User: How can a small helical protein grip a surface that mixes charged side chains with hydrophobic ones? The target is a eukaryotic tautomerase cis-CaaD-like domain-containing protein, and the first template is a 68-residue minibinder.

Target: MPFWRIFHPSNTFSTAEERDALSADITKIYTSAGLPAFYVIVIFNEVPAEKIHVGGTSNDKPGQRPFIRIVFENIARRLDPSVKSRFCSRVDHVLKPHIADKGYDWEYHGLETDRELWRIQGLVPPDRDTEAEKLWVKENKPVPY

Starting binder: GDPAKEALYRARFDRFADAFDRFLNGEGTEAEPRAELLRFLALVDGTDAGRSVTREELARFYRYLLFD

Co-folded model of the target and the binder:
């Protein structure tokens, strides 16, 4: 929470430096909004290019640009369309140096998820601006409350 | 309360939101939304506009704009 699944061909994000840099920039989306850093989970899912198909063509074919597919899941309720649009503008800005500027093709979508269906170390994540949330930010780990 | 005062606060807050949107679109730096947020806070709180916006204040308003 939030959870990012990044599906990418083997010849992209192949170094620790590249993965660390993107993960740090994604994490900053949330920490610059005051959320705990440890909430942010990014998993790089390496897929052989021949197993990624776009429009019926596998990504290993000559002339294909590497294709990156991302799904992120946020705890969110009653997000207004303008807030969703703004969040995606922030995401686009963050992804640009790692994906668009590399000449990759890409697509993502986000999912809104219910807080009541989240558990972190068996705990329900605390509500916004509570003392428990502040403690989780400070400790950068789940703390019983 | 006062509708004219509420409209003024909303208009000032919208300047901050617009500056944040421009920053997100690669136009300028984070300094612009910080400056607009300070102007909004000075209006609402009556605070000295000569102070700077804290990281915590910026984070609260970023959270509002991004996650409501």
């Amino acid at each position: 929470m939030p959870f990012w699944r990044i599906f990418h061909p083997s010849n992209t994000f192949s170094t620790a430096e590249e993965r660390d840099a993107l993960s740090a920039d994604i994490t900053k989306i949330y920490t610059s909004a005051g959320l705990p850093a440890f909430y942010v989970i990014v998993i790089f899912n390496e897929v052989p290019a021949e197993k990624i198909h776009v429009g019926g063509t596998s990504n290993d074919k000559p002339g294909q640009r590497p294709f990156i597919r991302i799904v992120f899941e946020n705890i969110a309720r009653r997000l207004d369309p303008s807030v969703k649009s703004r969040f995606c503008s922030r995401v686009d800005h963050v992804l640009k140096p790692h994906i668009a500027d590399k000449g990759y093709d890409w697509e993502y979508h986000g999912l809104e998820t219910d807080r009541e269906l989240w558990r972190i170390q068996g705990l329900v994540p605390p509500d916004r601006d509570t003392e428990a949330e502040k403690l989780w930010v400070k400790e950068n780990k789940p703390v019983p409350y | 309360g006062d509708p004219a005062k509420e409209a003024l606060y909303r208009a000032r807050f919208d300047r901050f939101a617009d500056a944040f949107d421009r920053f997100l679109n690669g136009e300028g730096t984070e300094a612009e939304p910080r400056a607009e947020l300070l102007r909004f806070l000075a209006l609402v709180d009556g605070t000295d506009a000569g102070r700077s916006v804290t990281r915590e204040e910026l984070a609260r308003f970023y959270r509002y704009l991004l996650f409501d």

Model: Charges need partners, and nonpolar groups need a close fit. All structures and binding outcomes here are computed, not measured.

User: Binder Asp21, in helix 1, forms a salt bridge with target Arg86, and the terminal Asp68 rests against target Leu79 and Val83. Is D21E/D68N a downgrade from the template?

Model: No, it is predicted to be a lateral move. The binder shifts: Glu21 keeps the bridge, while Asn68 only grazes target Arg77 and Arg128. Gains and losses elsewhere may cancel.

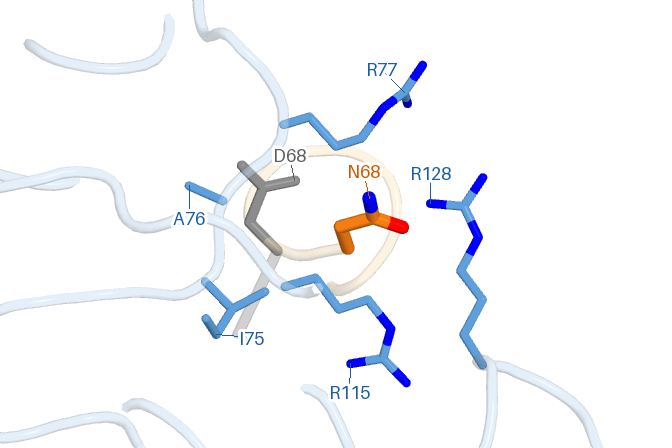
D68N near target Arg77 and Arg128, with the old binder overlaid on the new pose (old side chain gray, new orange, target blue). In every panel, a dashed line is a polar contact in that particular model; the text goes by what most predictions agree on, which may be fewer bonds.

User: In helix 3, Arg63 touches target Ala33, Leu35 and Arg128 and pairs with Glu133, while Leu66 meets target Arg86 and Phe87. Would R63S/L66Y help or hurt?

Model: Hurt, the prediction says, and no reliable arrangement emerges. Serine may be too short to replace arginine, or tyrosine too bulky.

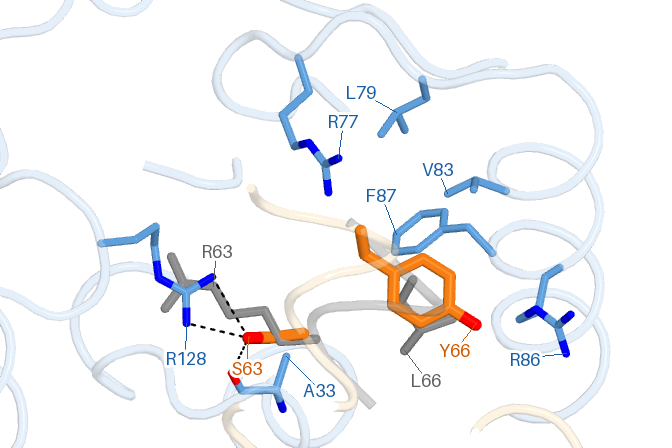
R63S/L66Y with target Ala33, Arg86, Phe87 and Arg128.

User: Binder Phe20 lies against target Arg86, and Ala59 against target Ala33. How does F20Q/A59E stack up?

Model: Roughly level in predicted binding. Gln20 has no lasting partner, and Glu59 meets target Ser32. The binder moves and its Asp18 pairs with target Arg86, perhaps offsetting lost contacts.

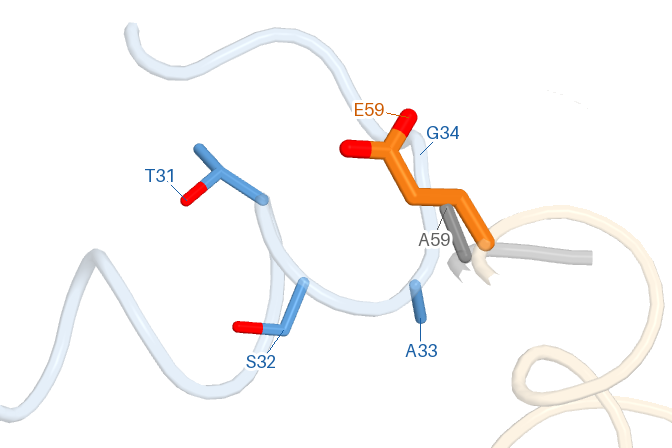
A59E beside target Ser32 and Ala33.

User: Binder Arg60 skims target Arg128, and Leu65 touches target Arg86, with a backbone hydrogen bond. Does R60Y/L65R do anything to binding?

Model: Yes, it greatly weakens predicted binding, leaving the placement uncertain. A positive charge beside target Arg86 could be repelled, though Tyr60 may also contribute.

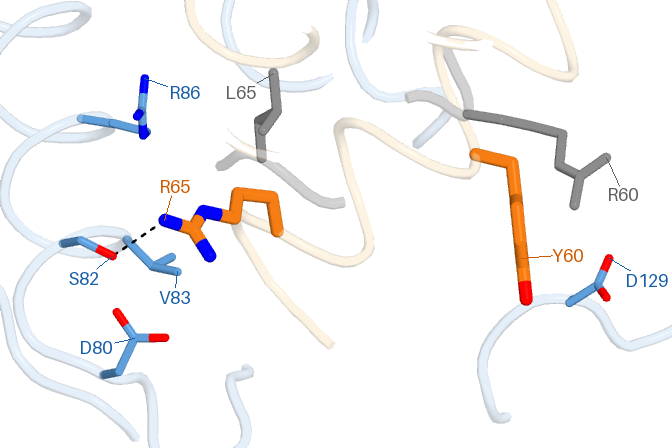
R60Y/L65R with target Val83, Arg86 and Asp129.

User: Asn25, in helix 1, only brushes target Ser89. Does N25D/L65A, which also trims that leucine by target Arg86, give a stronger partner?

Model: Yes, a stronger predicted partner, and the new template. Asp25 forms a salt bridge with target Arg90 and a hydrogen bond with His93. Ala65 makes little contact, and binder Asp18 pairs with target Arg86. Charge matching plausibly helps, but neither mutation is tested alone.

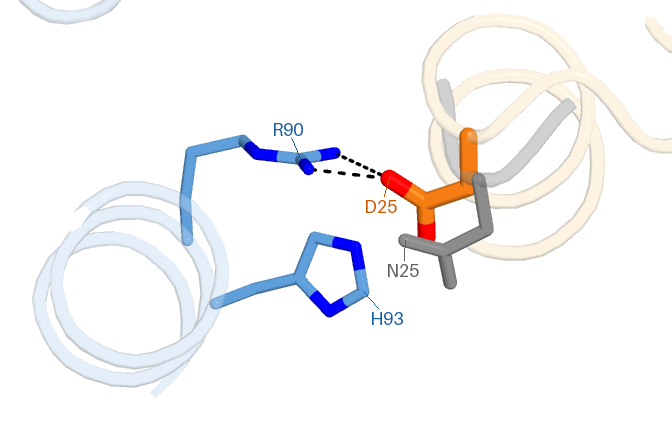
N25D with target Arg90 and His93, the old binder overlaid on the new pose.

User: Binder Ala59 sits against target Ala33, and Ala65 grazes target Val83 and Arg86. Is A59Q/A65Q an improvement?

Model: No, a large predicted regression. Gln59 adds contact with target Gly34, and Gln65 remains peripheral. The contacts do not explain the drop.

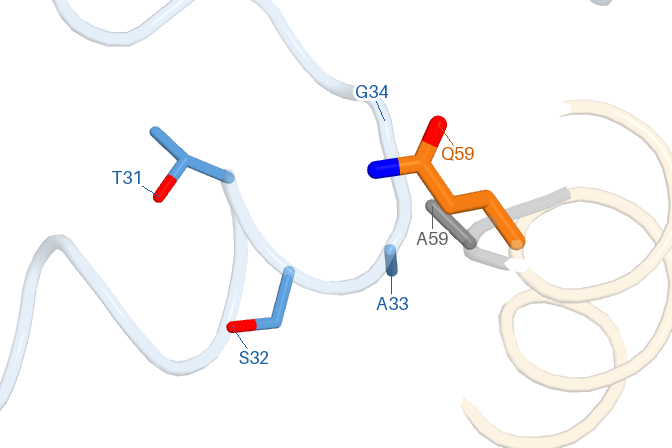
A59Q beside target Ala33 and Gly34.

User: Binder Ala17 touches target Arg86, and Asp21 now bridges to target Arg86 and Arg90. Should A17V/D21E count as a downgrade?

Model: No, a predicted upgrade, which becomes the template. Val17 lies against target Arg86, while Glu21 pairs with that arginine and leans on Arg90. Both longer side chains may fit the arginines' hydrocarbon stems better.

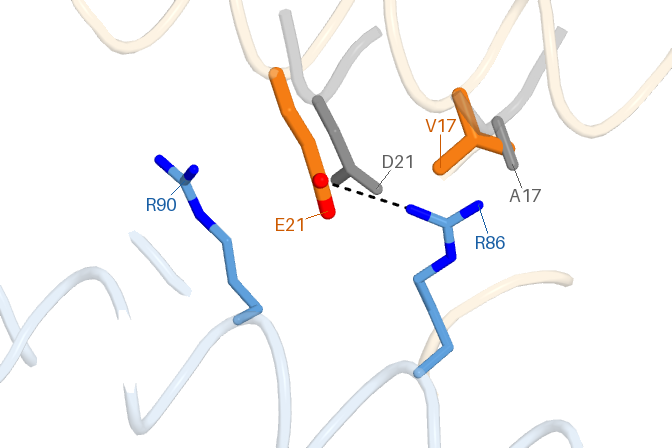
A17V/D21E with target Arg86 and Arg90.

User: Binder Tyr64 lightly touches target Val83 and Arg128, and Leu66 meets target Arg86 and Phe87. Would Y64K/L66K help or hurt?

Model: Hurt badly, by prediction. Lys64 sits near target Arg128. Lys66 still touches target Phe87 and bonds to the Arg86 backbone, but binder Asp18 and Glu21 lose their bridges to that arginine. Added positive charge probably suits this basic surface poorly.

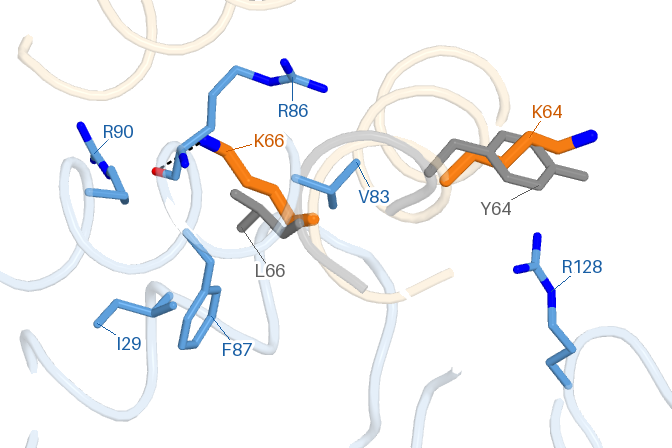
Y64K/L66K with target Arg86, Phe87 and Arg128.

User: Binder Ala59 contacts target Ala33, and Tyr62 covers target Ser32 and Ala33. How does A59E/Y62F compare with the template?

Model: Behind it in predicted binding. Both new residues touch target Ser32 and Ala33. Glutamate finds no charged partner and phenylalanine lacks the hydroxyl, but the contacts identify no clear cause.

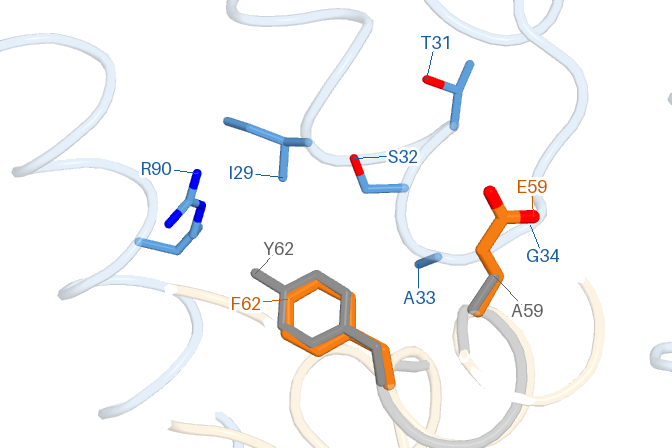
A59E/Y62F with target Ser32, Ala33 and Gly34.

User: Binder Glu21 engages target Arg86 and Arg90, and Ala59 touches target Ala33. Does E21G/A59E affect binding?

Model: Yes, predicted binding falls sharply. Gly21 scarcely reaches target Arg90, binder Asp18 also loses its bridge, and Glu59 again meets target Ser32 and Ala33. Glycine removes a charge and may loosen helix 1.

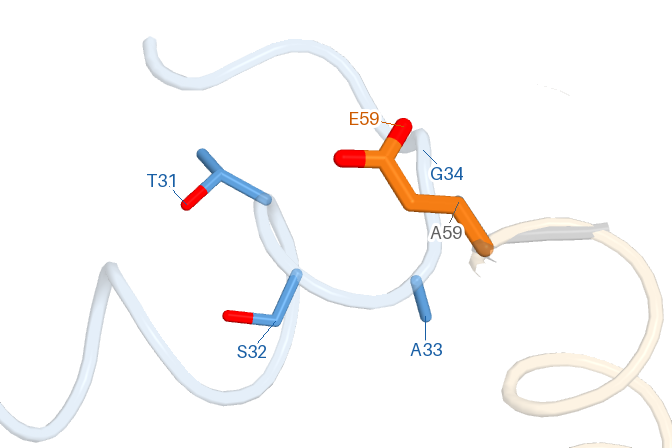
A59E near target Thr31, Ser32 and Ala33.

User: Binder Ala65 skims target Val83 and Arg86, while Phe67 nestles among target Tyr30, Ala33 and Phe87. Does A65V/F67W make a stronger partner?

Model: No, a much weaker one in the model. Val65 adds little, and Trp67 relocates to a patch including target Phe72, Asn74 and Leu111. The larger ring may not fit the original site.

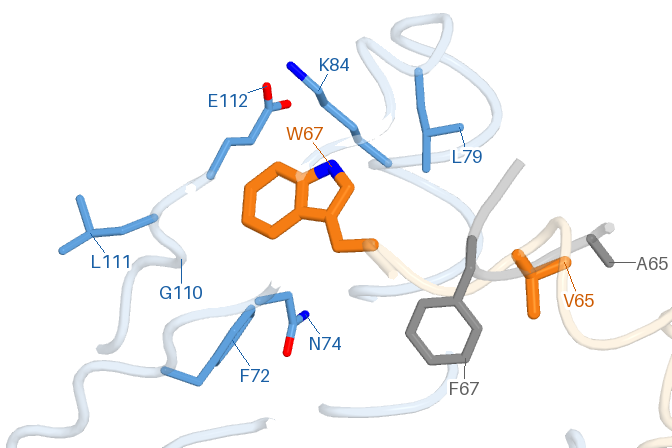
A65V/F67W with target Phe72, Asn74, Leu79 and Leu111.

User: Does A65I/L66I, replacing that lightly engaged alanine and the leucine against target Arg86 and Phe87, improve binding?

Model: No; predicted binding is neither better nor worse. Ile65 meets target Val83. Ile66 reaches target Tyr30, Ala33 and Phe87, while binder Phe67 gives up the first two. The hydrophobic groups seem to trade roles.

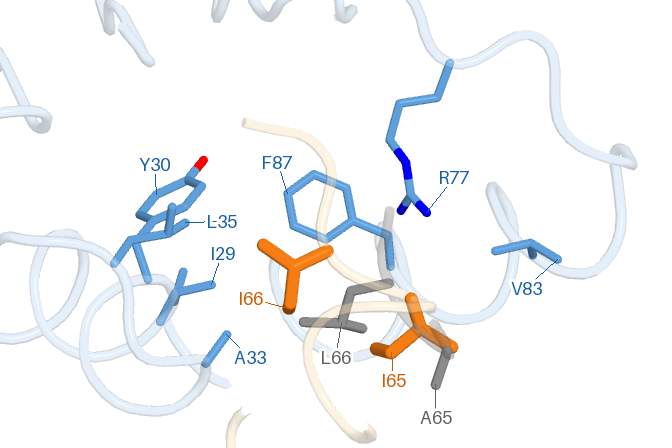
A65I/L66I with target Tyr30, Ala33, Val83 and Phe87.

User: Is E21V/A59G a downgrade? It replaces the glutamate paired with target Arg86 and the alanine against target Ala33.

Model: Yes, a large predicted downgrade. Both new residues make only faint contact, and binder Val17 and Asp18 lose hold of target Arg86. As with Gly21, removing the acid may unsettle its neighbors, though position 59 changes both times too.

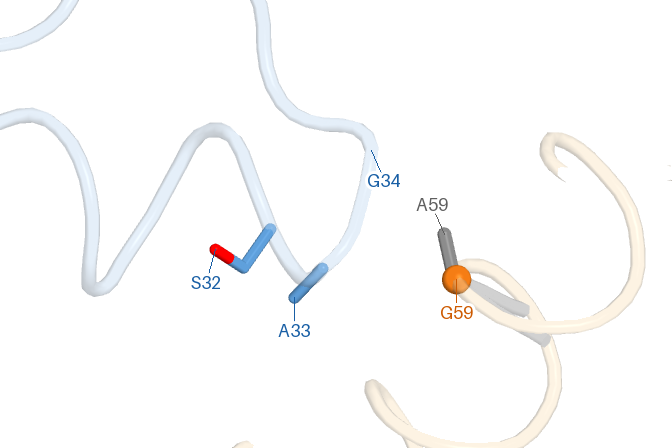
A59G beside target Ser32, Ala33 and Gly34.

User: Binder Phe20 now just brushes target Ser32, and Asp68 pairs with target Arg128. Would F20Y/D68N help or hurt?

Model: Help, as modelled, so it becomes the template. Tyr20 lies against target Ser32 and hydrogen-bonds to its backbone. Asn68 touches target Leu79 and Val83, bonds to the Asp80 backbone, and uses its own backbone to bond with Arg128. Together these may outweigh the lost salt bridge.

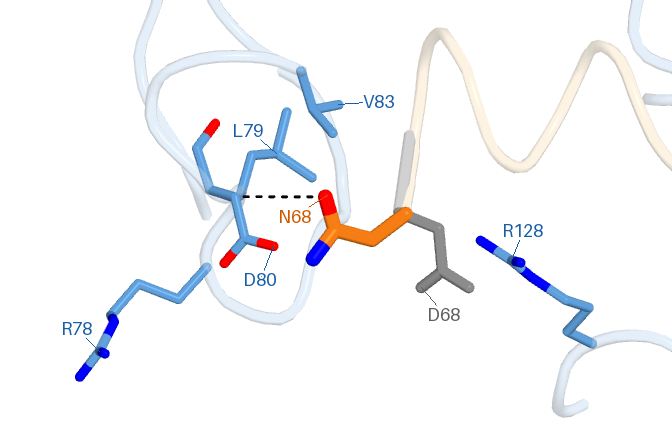
D68N with target Leu79, Asp80, Val83 and Arg128.

User: Binder Asp14 bridges to target Arg86, while Ala42, in helix 2, has no regular target contact. How does D14N/A42V stack up?

Model: About level in the prediction. Asn14 only grazes target Arg86, and Val42 stays out of the interface. That bridge may be dispensable because binder Asp18 and Glu21 serve the same arginine.

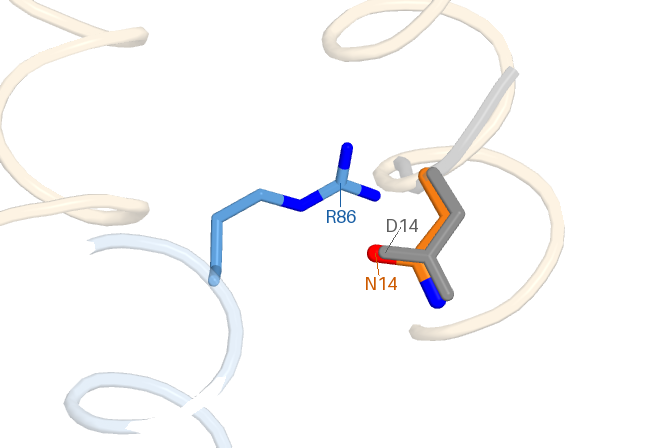
D14N near target Arg86.

User: Binder Tyr20 bonds to target Ser32, and Ala59 rests on target Ala33. Does Y20S/A59Q change binding?

Model: Yes, it weakens predicted binding. Ser20 holds no consistent contact, while Gln59 bonds to the target's Thr31 backbone and touches Gly34. Serine probably cannot span the gap that tyrosine does, though Gln59 may share the cost.

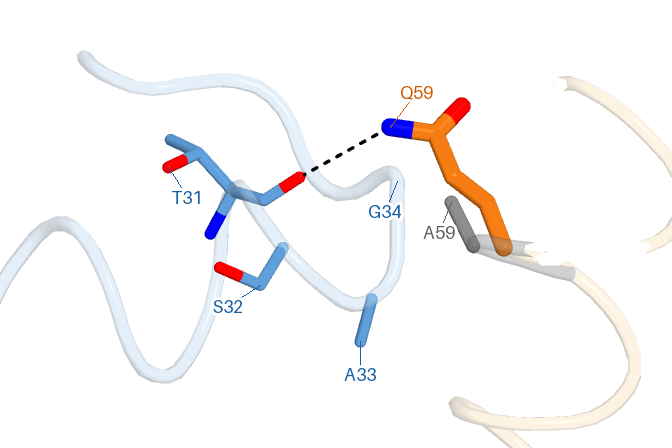
A59Q with target Thr31, Ser32 and Gly34.

User: Which design is best overall?

Model: The one carrying A17V/F20Y/D21E/N25D/L65A/D68N. Its predicted binding is far better than the starting binder's, and its interface is modelled with confidence.

Final binder: GDPAKEALYRARFDRFVDAYERFLDGEGTEAEPRAELLRFLALVDGTDAGRSVTREELARFYRYALFN

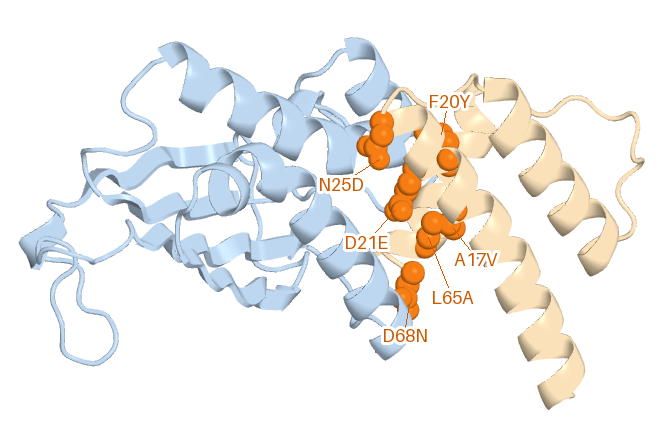
The final complex, with the target pale blue, the binder pale orange and the changed side chains as orange spheres.

User: What does this target want from a binder?

Model: The predictions favor an acidic face on helix 1. Binder Asp18, Glu21 and Asp25 meet target Arg86, Arg90 and His93, with Val17 alongside, while the charge at 14 seems optional. Tyrosines at binder 20 and 62 cover target Ser32.

On helix 3, they favor leucine or possibly isoleucine at 66 and phenylalanine at 67, against the hydrophobic patch around target Phe87. The best design also keeps Arg63 paired with target Glu133, has alanines at 59 and 65, and ends in a hydrogen-bonding Asn68. No design replacing Ala59 comes out ahead.

They disfavor added positive charge at binder 64 to 66, larger rings at 66 or 67, and loss of the acid at 21. Because the mutations come in pairs, each single-position preference remains an inference.